# Fitting a helical minibinder to an acidic protein surface

This site asks a binder to cover exposed hydrophobic side chains while accommodating the many carboxylates around them, which are costly to strip of water without a polar partner. The target is a bacterial immunity protein 30 domain-containing protein, and the binder has 93 residues.

Target sequence: MDKNEIIILLQKGINPYEEYYIEDKVMKAMLEYPNPFELVAPILEIIESNPDIDFGIPGDLVHFVEKFYKKGYEELLLKSVRKSPTMHNIWMLHRCYIDEDNPLHSKFALLIKEIKEDESVSSKIKKVIEEFSW

Starting binder: GLSPVERVVERFRRRFERSRRRREEHEPEVEAHLSVVEAAEGDDEIYDAAEELAREHGYEDLYERVRKHRERHRGDEEAAAEMAMYVLDDLFF

Here is the predicted structure of the unmutated complex.
């Protein structure tokens, strides 16, 4: 199964009524994909593009991309949050922020400050930010 | 209203209640941990619970992360509760 087929199937799994769940066949294809890091950016785009979907706590998509923690994931997450902050990707950023030894820790904090000060960002997103300690 | 710790736990409970997989597989252990955190008197009791759970189930990296967070946030019950919820997320989801 190629990359585009995997991403299409992940998008079809979006469920407005229940927590997002990756079907076993799709999870197998993701794990068998030759360079699974290539799936990180498209998965982050799914999350950022669907702000009202319950992707879990933190969910199968998040666990997959977090396999690349300190291996390139955080930079891609910063781009995703800057482009389209949502409850879920702000929470993912906070999961990184808790590790205060992360070399990007100050960049996580700076991005959150910039979002809080940006008048074009909705009050809903600013309220989400305030629900976490930064 | 709710205390800072109670707010952190309540946010987690809402997410936990919506998760079918988590409720079916881990509910007794998750609820036991949440009850300990909610009943805790001070940040030390919350961190004790988080460290015990991380030690029992987690990788050495998770346990060390909890201990470092505890050292940096002494006296901060809200921070302790957030770390306790992070441990649940990392271990079971």

Target I57, P58, W91 and I98 offer nonpolar surface, target R95 offers a positive charge, and target E130 to W134 form the C-terminal tail. All structures here are computed, and all outcomes come from evaluating those modelled interfaces, not from measurement.

Each trial mutates the parent, the best design so far. Residues belong to the binder unless marked as the target's.

## Trial 1: S19K/F93L

S19K/F93L seems to hurt predicted binding. In the parent, loop residue S19 hydrogen-bonds to target E19, while terminal F93 rests on target I57 and bonds through its backbone to target H63. The variant cannot be placed reliably, so neither mutation can be singled out. The parent stays.

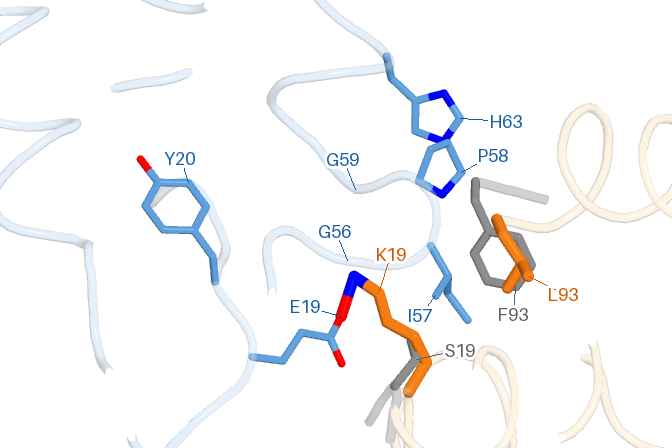
S19K/F93L near target E19, I57 and H63, with old side chains gray, new ones orange and target residues blue. Each close-up shows one of several predicted models, with close polar atoms joined by dashes; a bond that most other predictions lack is treated as absent in the text.

## Trial 2: E78R/Y86W

The E78R/Y86W variant is predicted to perform on par with the parent. On helix 5, E78 only grazes target S133, whereas R78 hydrogen-bonds to it and to the backbone of target E130, E131 and F132. W86 keeps the tyrosine's contact with target I98 but loses target R95. A gain and a loss may cancel, and neither mutation is kept.

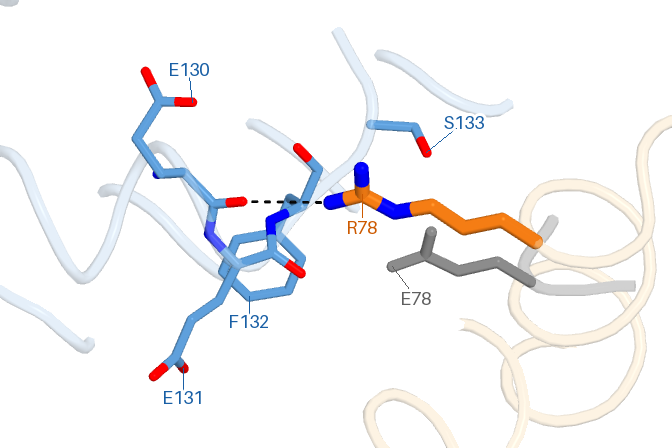
E78R beside target E130, E131, F132 and S133.

## Trial 3: R72W/E82F

R72W/E82F weakens predicted binding. R72 on helix 4 forms salt bridges with target E100 and D101, and E82 on helix 5 hydrogen-bonds to the backbone and side chain of target S133. Aromatic rings cannot reproduce this charged network, a plausible cause, although the variant's own placement is uncertain.

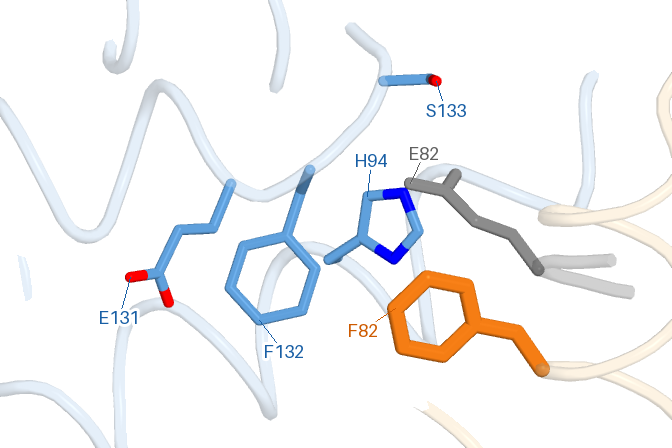
E82F with target H94, E131, F132 and S133.

## Trial 4: R11A/E78R

R11A/E78R seems to help predicted binding. On helix 1, A11 gives up the arginine's hydrogen bond to the backbone of target E131, while R14 gains a salt bridge to that residue. R78 bonds to target S133 and the backbone of target E130 and F132. A cationic donor probably suits this acidic tail better than glutamate, but the two effects are not separated. Both mutations enter the parent.

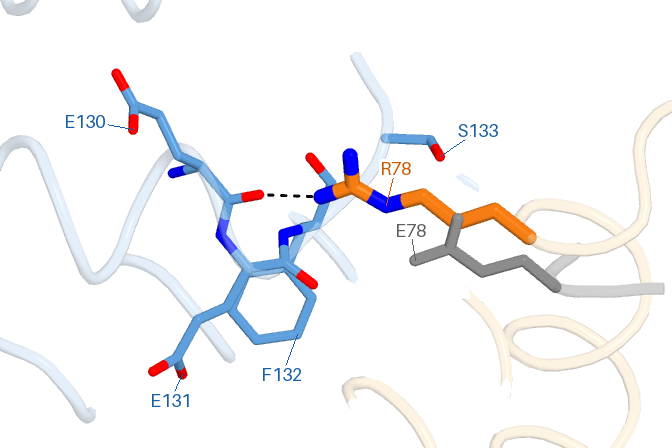
E78R alongside target residues E130 to S133.

## Trial 5: R15F/R18H

The R15F/R18H variant performs worse than the parent in the prediction. On helix 1, F15 keeps the contacts with target I57 and W91 and adds target M87 and F132. However, H18 loses the arginine's salt bridge to target D54, R22 loses its bridge to target D60, and Y86 leaves target R95. The wider packing apparently fails to repay these losses.

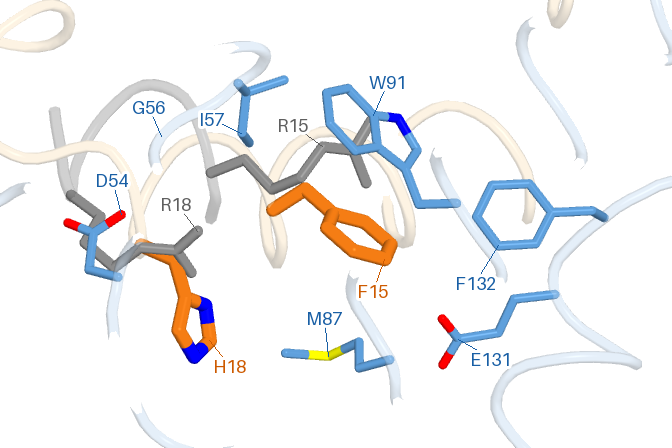
R15F/R18H among target D54, I57, M87, W91 and F132.

## Trial 6: R22K

R22K has essentially no effect on computed binding. R22 on helix 2 pairs with target E19 and D60, while lysine finds no lasting partner. These bridges may be worth little, or retaining the charge may suffice. The parent keeps R22.

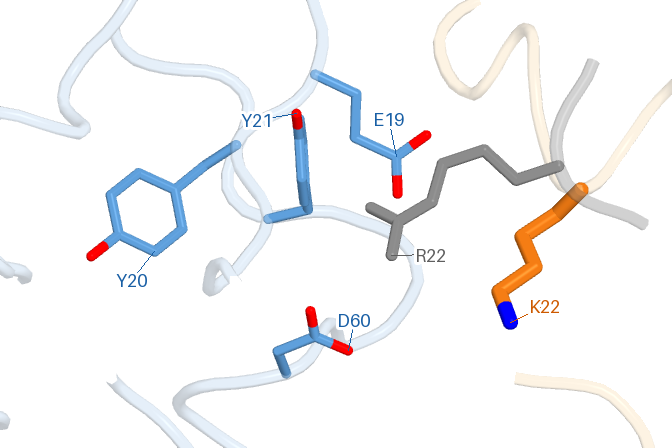
R22K near target E19, Y21 and D60.

## Trial 7: A79K

A79K seems to help modelled binding. A79 on helix 5 has no persistent contact, but lysine reaches target S133, lying against it and forming a hydrogen bond. Neighbouring R78 trades its own bond to that serine for packing. A longer polar side chain likely lets the helix hold the tail more fully. K79 is carried forward.

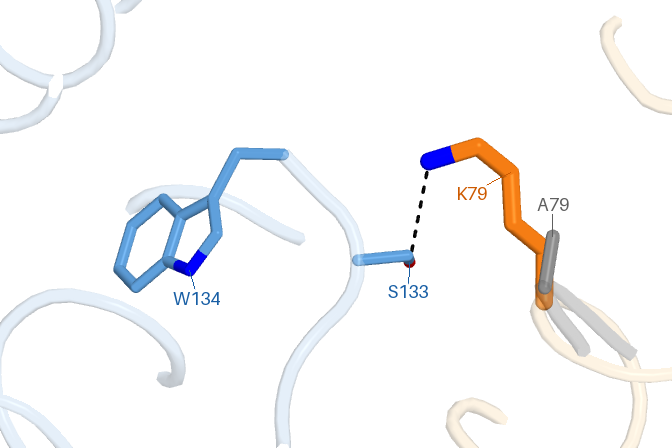
A79K beside target S133 and W134.

## Trial 8: R14A/Y86R

The R14A/Y86R variant is predicted to perform far worse than the parent. A14 removes the helix 1 salt bridge to target E131. R86 still touches target I98 and bonds to the backbone of target R95, but brings two positive charges together. K79 also loses its bond to target S133. Both repulsion and the lost bonds may contribute.

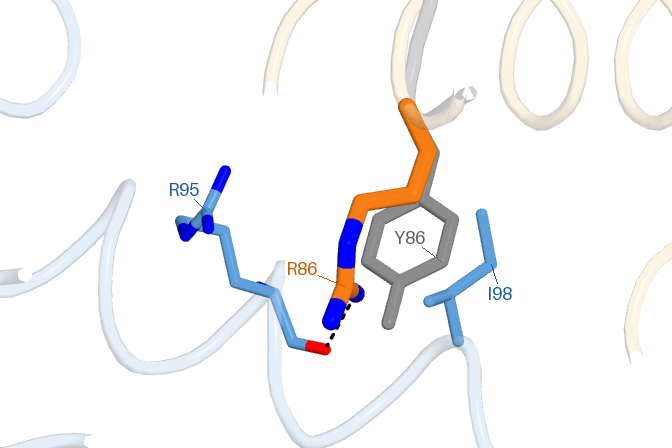
Y86R with target R95 and I98.

## Trial 9: R72A/E82K

R72A/E82K sharply weakens predicted binding. Alanine removes the charge that pairs with target E100 and D101. Lysine replaces a glutamate that sits against target H94 and F132 and bonds to target S133. No dependable arrangement emerges, and this trial cannot divide the cost between them.

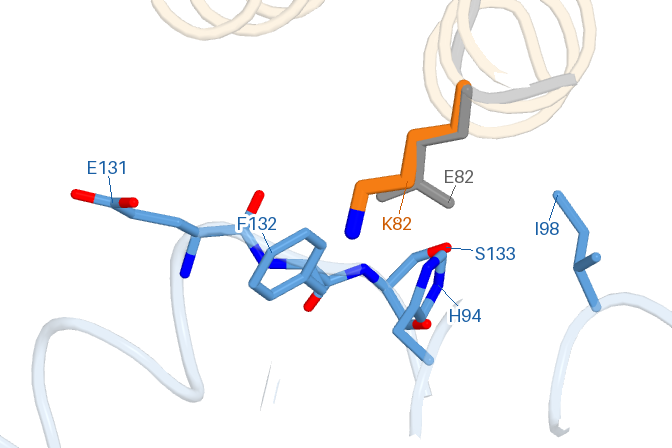
E82K laid onto the parent's pose, near target H94, F132 and S133.

## Trial 10: R15W/K79Y

R15W/K79Y seems to hurt computed binding badly. W15 adds contacts with target M87 and H88, while Y79 lies against target S133 without the lysine's hydrogen bond. E82 also parts from target H94. The bulkier rings may disturb the fit around the tail, and again extra contacts at position 15 do not ensure a better design.

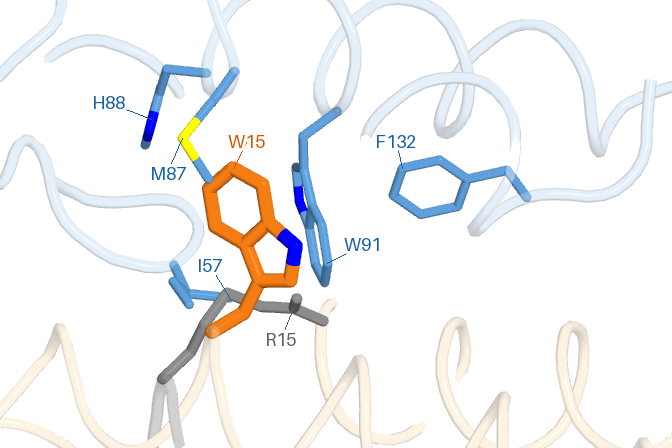
R15W among target I57, M87, H88 and W91.

## Trial 11: E82P

The E82P variant performs far worse than the parent in the model. Proline lacks the carboxylate that bonds to target S133, and it can also distort helix 5 because it has no backbone amide hydrogen. With no trustworthy structure of the complex, either explanation remains open.

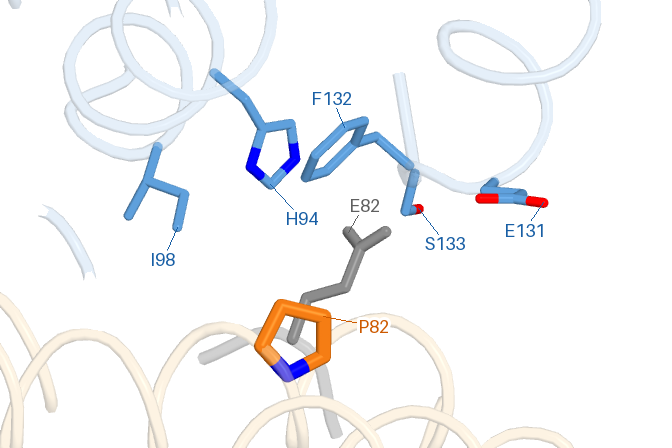
E82P near target H94, F132 and S133.

## Trial 12: E82K

E82K greatly weakens predicted binding. The variant again has no reliable placement, this time with R72 intact. Lysine is comfortable in helices, so the simplest explanation shared with proline is loss of the carboxylate that accepts hydrogen bonds from target S133. Even an acidic target can call for an acidic partner locally.

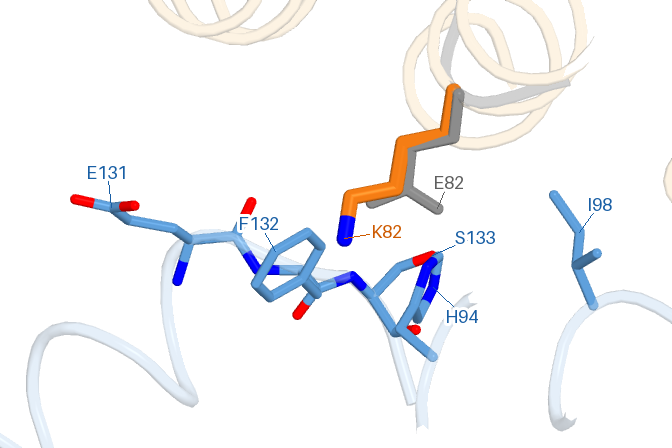
E82K overlaid on the parent's pose, with target H94, I98 and S133.

## Trial 13: R15E/Y86V

R15E/Y86V seems to hurt modelled binding severely. E15 retains target I57 but loses target W91, whose ring should favor an arginine over a carboxylate. V86 still meets target I98, though valine is smaller than tyrosine and poorly suited to helices. Either mutation could account for the decline.

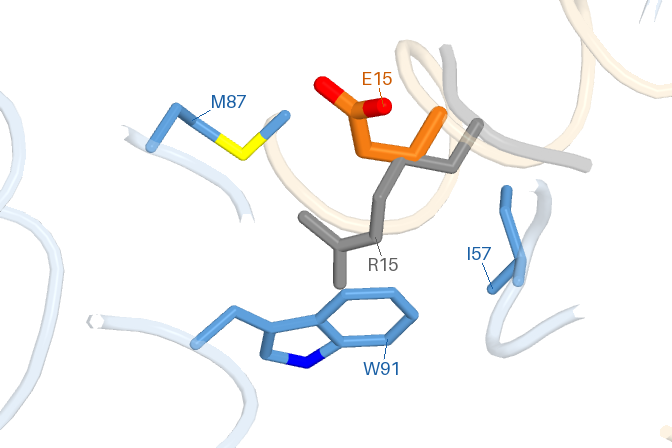
R15E beside target I57, M87 and W91.

## Trial 14: F16T/Y86R

The F16T/Y86R variant is expected to bind less well than the parent. T16 on helix 1 still touches target I57, but R15 no longer does. As in trial 8, R86 sits close to positive target R95, and E82 loses target H94. The recurrence suggests that arginine is a poor fit here, though it is not tested alone.

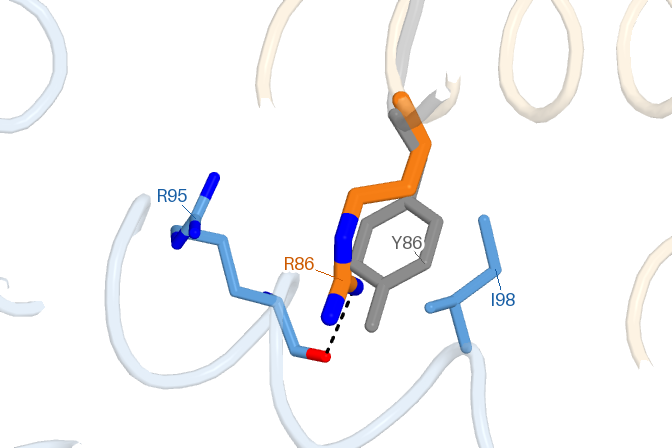
Y86R next to target R95 and I98.

## Trial 15: S19H/R78D

S19H/R78D strongly weakens computed binding. H19 keeps the hydrogen bond to target E19, adds one to target D54 and packs more broadly. D78, however, loses the arginine's bonds to the backbone of target E130 and F132. Aspartate cannot donate those bonds and faces an acidic tail, making it the likelier cause.

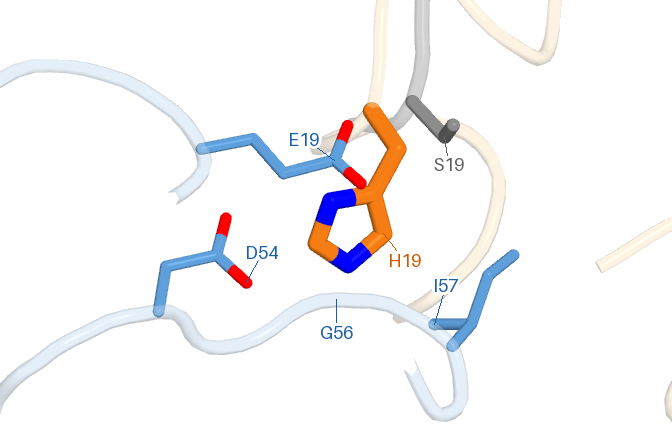
S19H among target E19, D54, G56 and I57.

## Trial 16: P28R/R78E

P28R/R78E seems to hurt predicted binding. Position 28 on helix 2 makes no sustained contact with either side chain. E78 still reaches target S133 but forfeits the backbone hydrogen bonds. Together with trial 15, this points to a need for a donor at 78, although P28R could act indirectly.

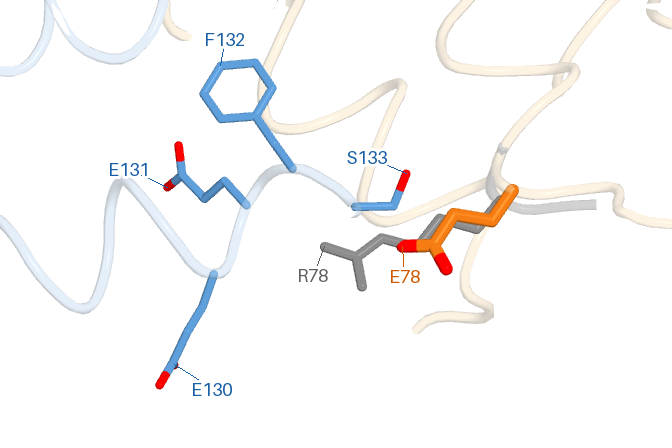
R78E alongside target E130, E131, F132 and S133.

## Trial 17: A11R/D89E

The A11R/D89E variant is predicted to perform far better than the parent. Restored R11 regains its bond to the backbone of target E131, while the R14 salt bridge disappears. On helix 5, D89 only pairs with target R95. E89 keeps that bridge, nestles against target I57, P58 and W91, hydrogen-bonds to target W91 and bonds through its backbone to target H63.

Elsewhere, F12 gains contact with target I57, and Y86 meets target W91 and bonds to target H94. One extra methylene plausibly lets the carboxylate serve two partners and the helix seat more closely, but R11 may share the credit. Both mutations are kept.

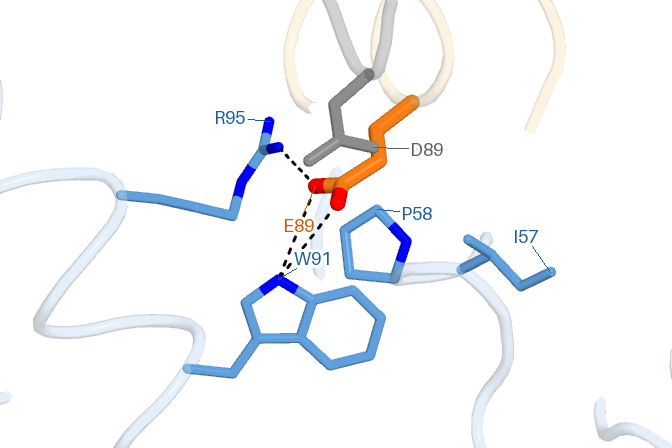
D89E with target I57, P58, W91 and R95.

## Trial 18: R11Q/E82K

R11Q/E82K greatly weakens modelled binding. Q11 only brushes target E131. K82 bonds to that residue's backbone but loses both hydrogen bonds to target S133, and R78 and K79 each lose a bond to the tail. This suggests an interdependent network, consistent with the result for E82K alone.

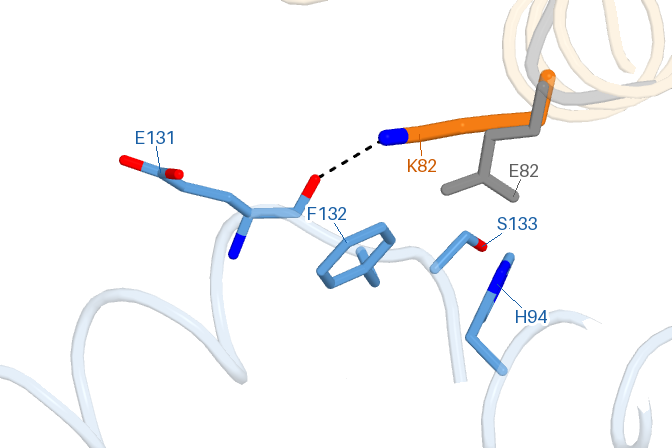
E82K near target H94, E131, F132 and S133.

## Trial 19: F12Q/H69K

F12Q/H69K seems to hurt predicted binding badly. On helix 1, Q12 largely loses the phenylalanine's contact with target I57. On helix 4, K69 stays against target I98, adding a bond to its backbone and a salt bridge to target E100. Lost hydrophobic packing may outweigh these polar gains, but the contacts do not settle the cause.

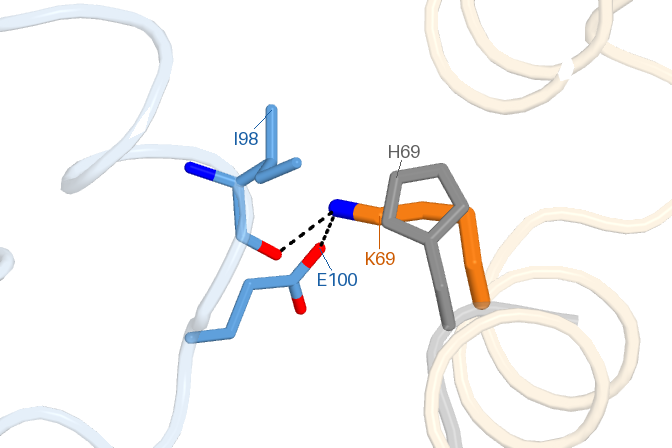
H69K beside target I98 and E100.

## The final design

The best design comes from trial 17 and is predicted to bind far better than the start, with a confidently modelled interface. It carries E78R/A79K/D89E, all on helix 5, with position 11 back to arginine.

Final binder: GLSPVERVVERFRRRFERSRRRREEHEPEVEAHLSVVEAAEGDDEIYDAAEELAREHGYEDLYERVRKHRERHRGDERKAAEMAMYVLEDLFF

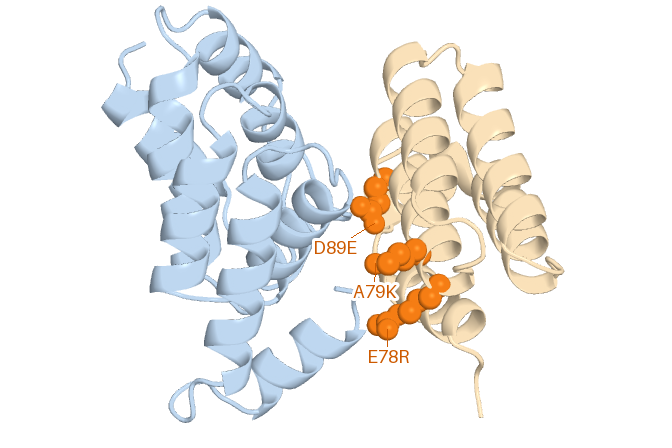
The final complex, with the target pale blue, the binder pale orange and side chains that differ from the start as orange spheres.

## What this target wants

At the target's tail, the predictions favor a mixture of donors and acceptors: arginine at 78 for backbone carbonyls, lysine at 79 for target S133, and glutamate at 82 to accept bonds from that same serine. Positions 79 and 82 have support from single mutations, while the other preferences are inferred from pairs.

Around target I57, W91, R95 and I98, they favor glutamate at 89, tyrosine at 86, phenylalanine at 12 and arginine at 15. R11 adds a bond to target E131, and K68 and R72 complement target D101.

They disfavor removing the carboxylate at 82, placing an acid at 78, or setting a positive charge at 86 beside target R95. Variants with aromatic rings at 15 also fare worse despite their added contacts. Overall, the predictions favor side chains whose reach, charge and hydrogen bonding match their immediate neighbours on the target.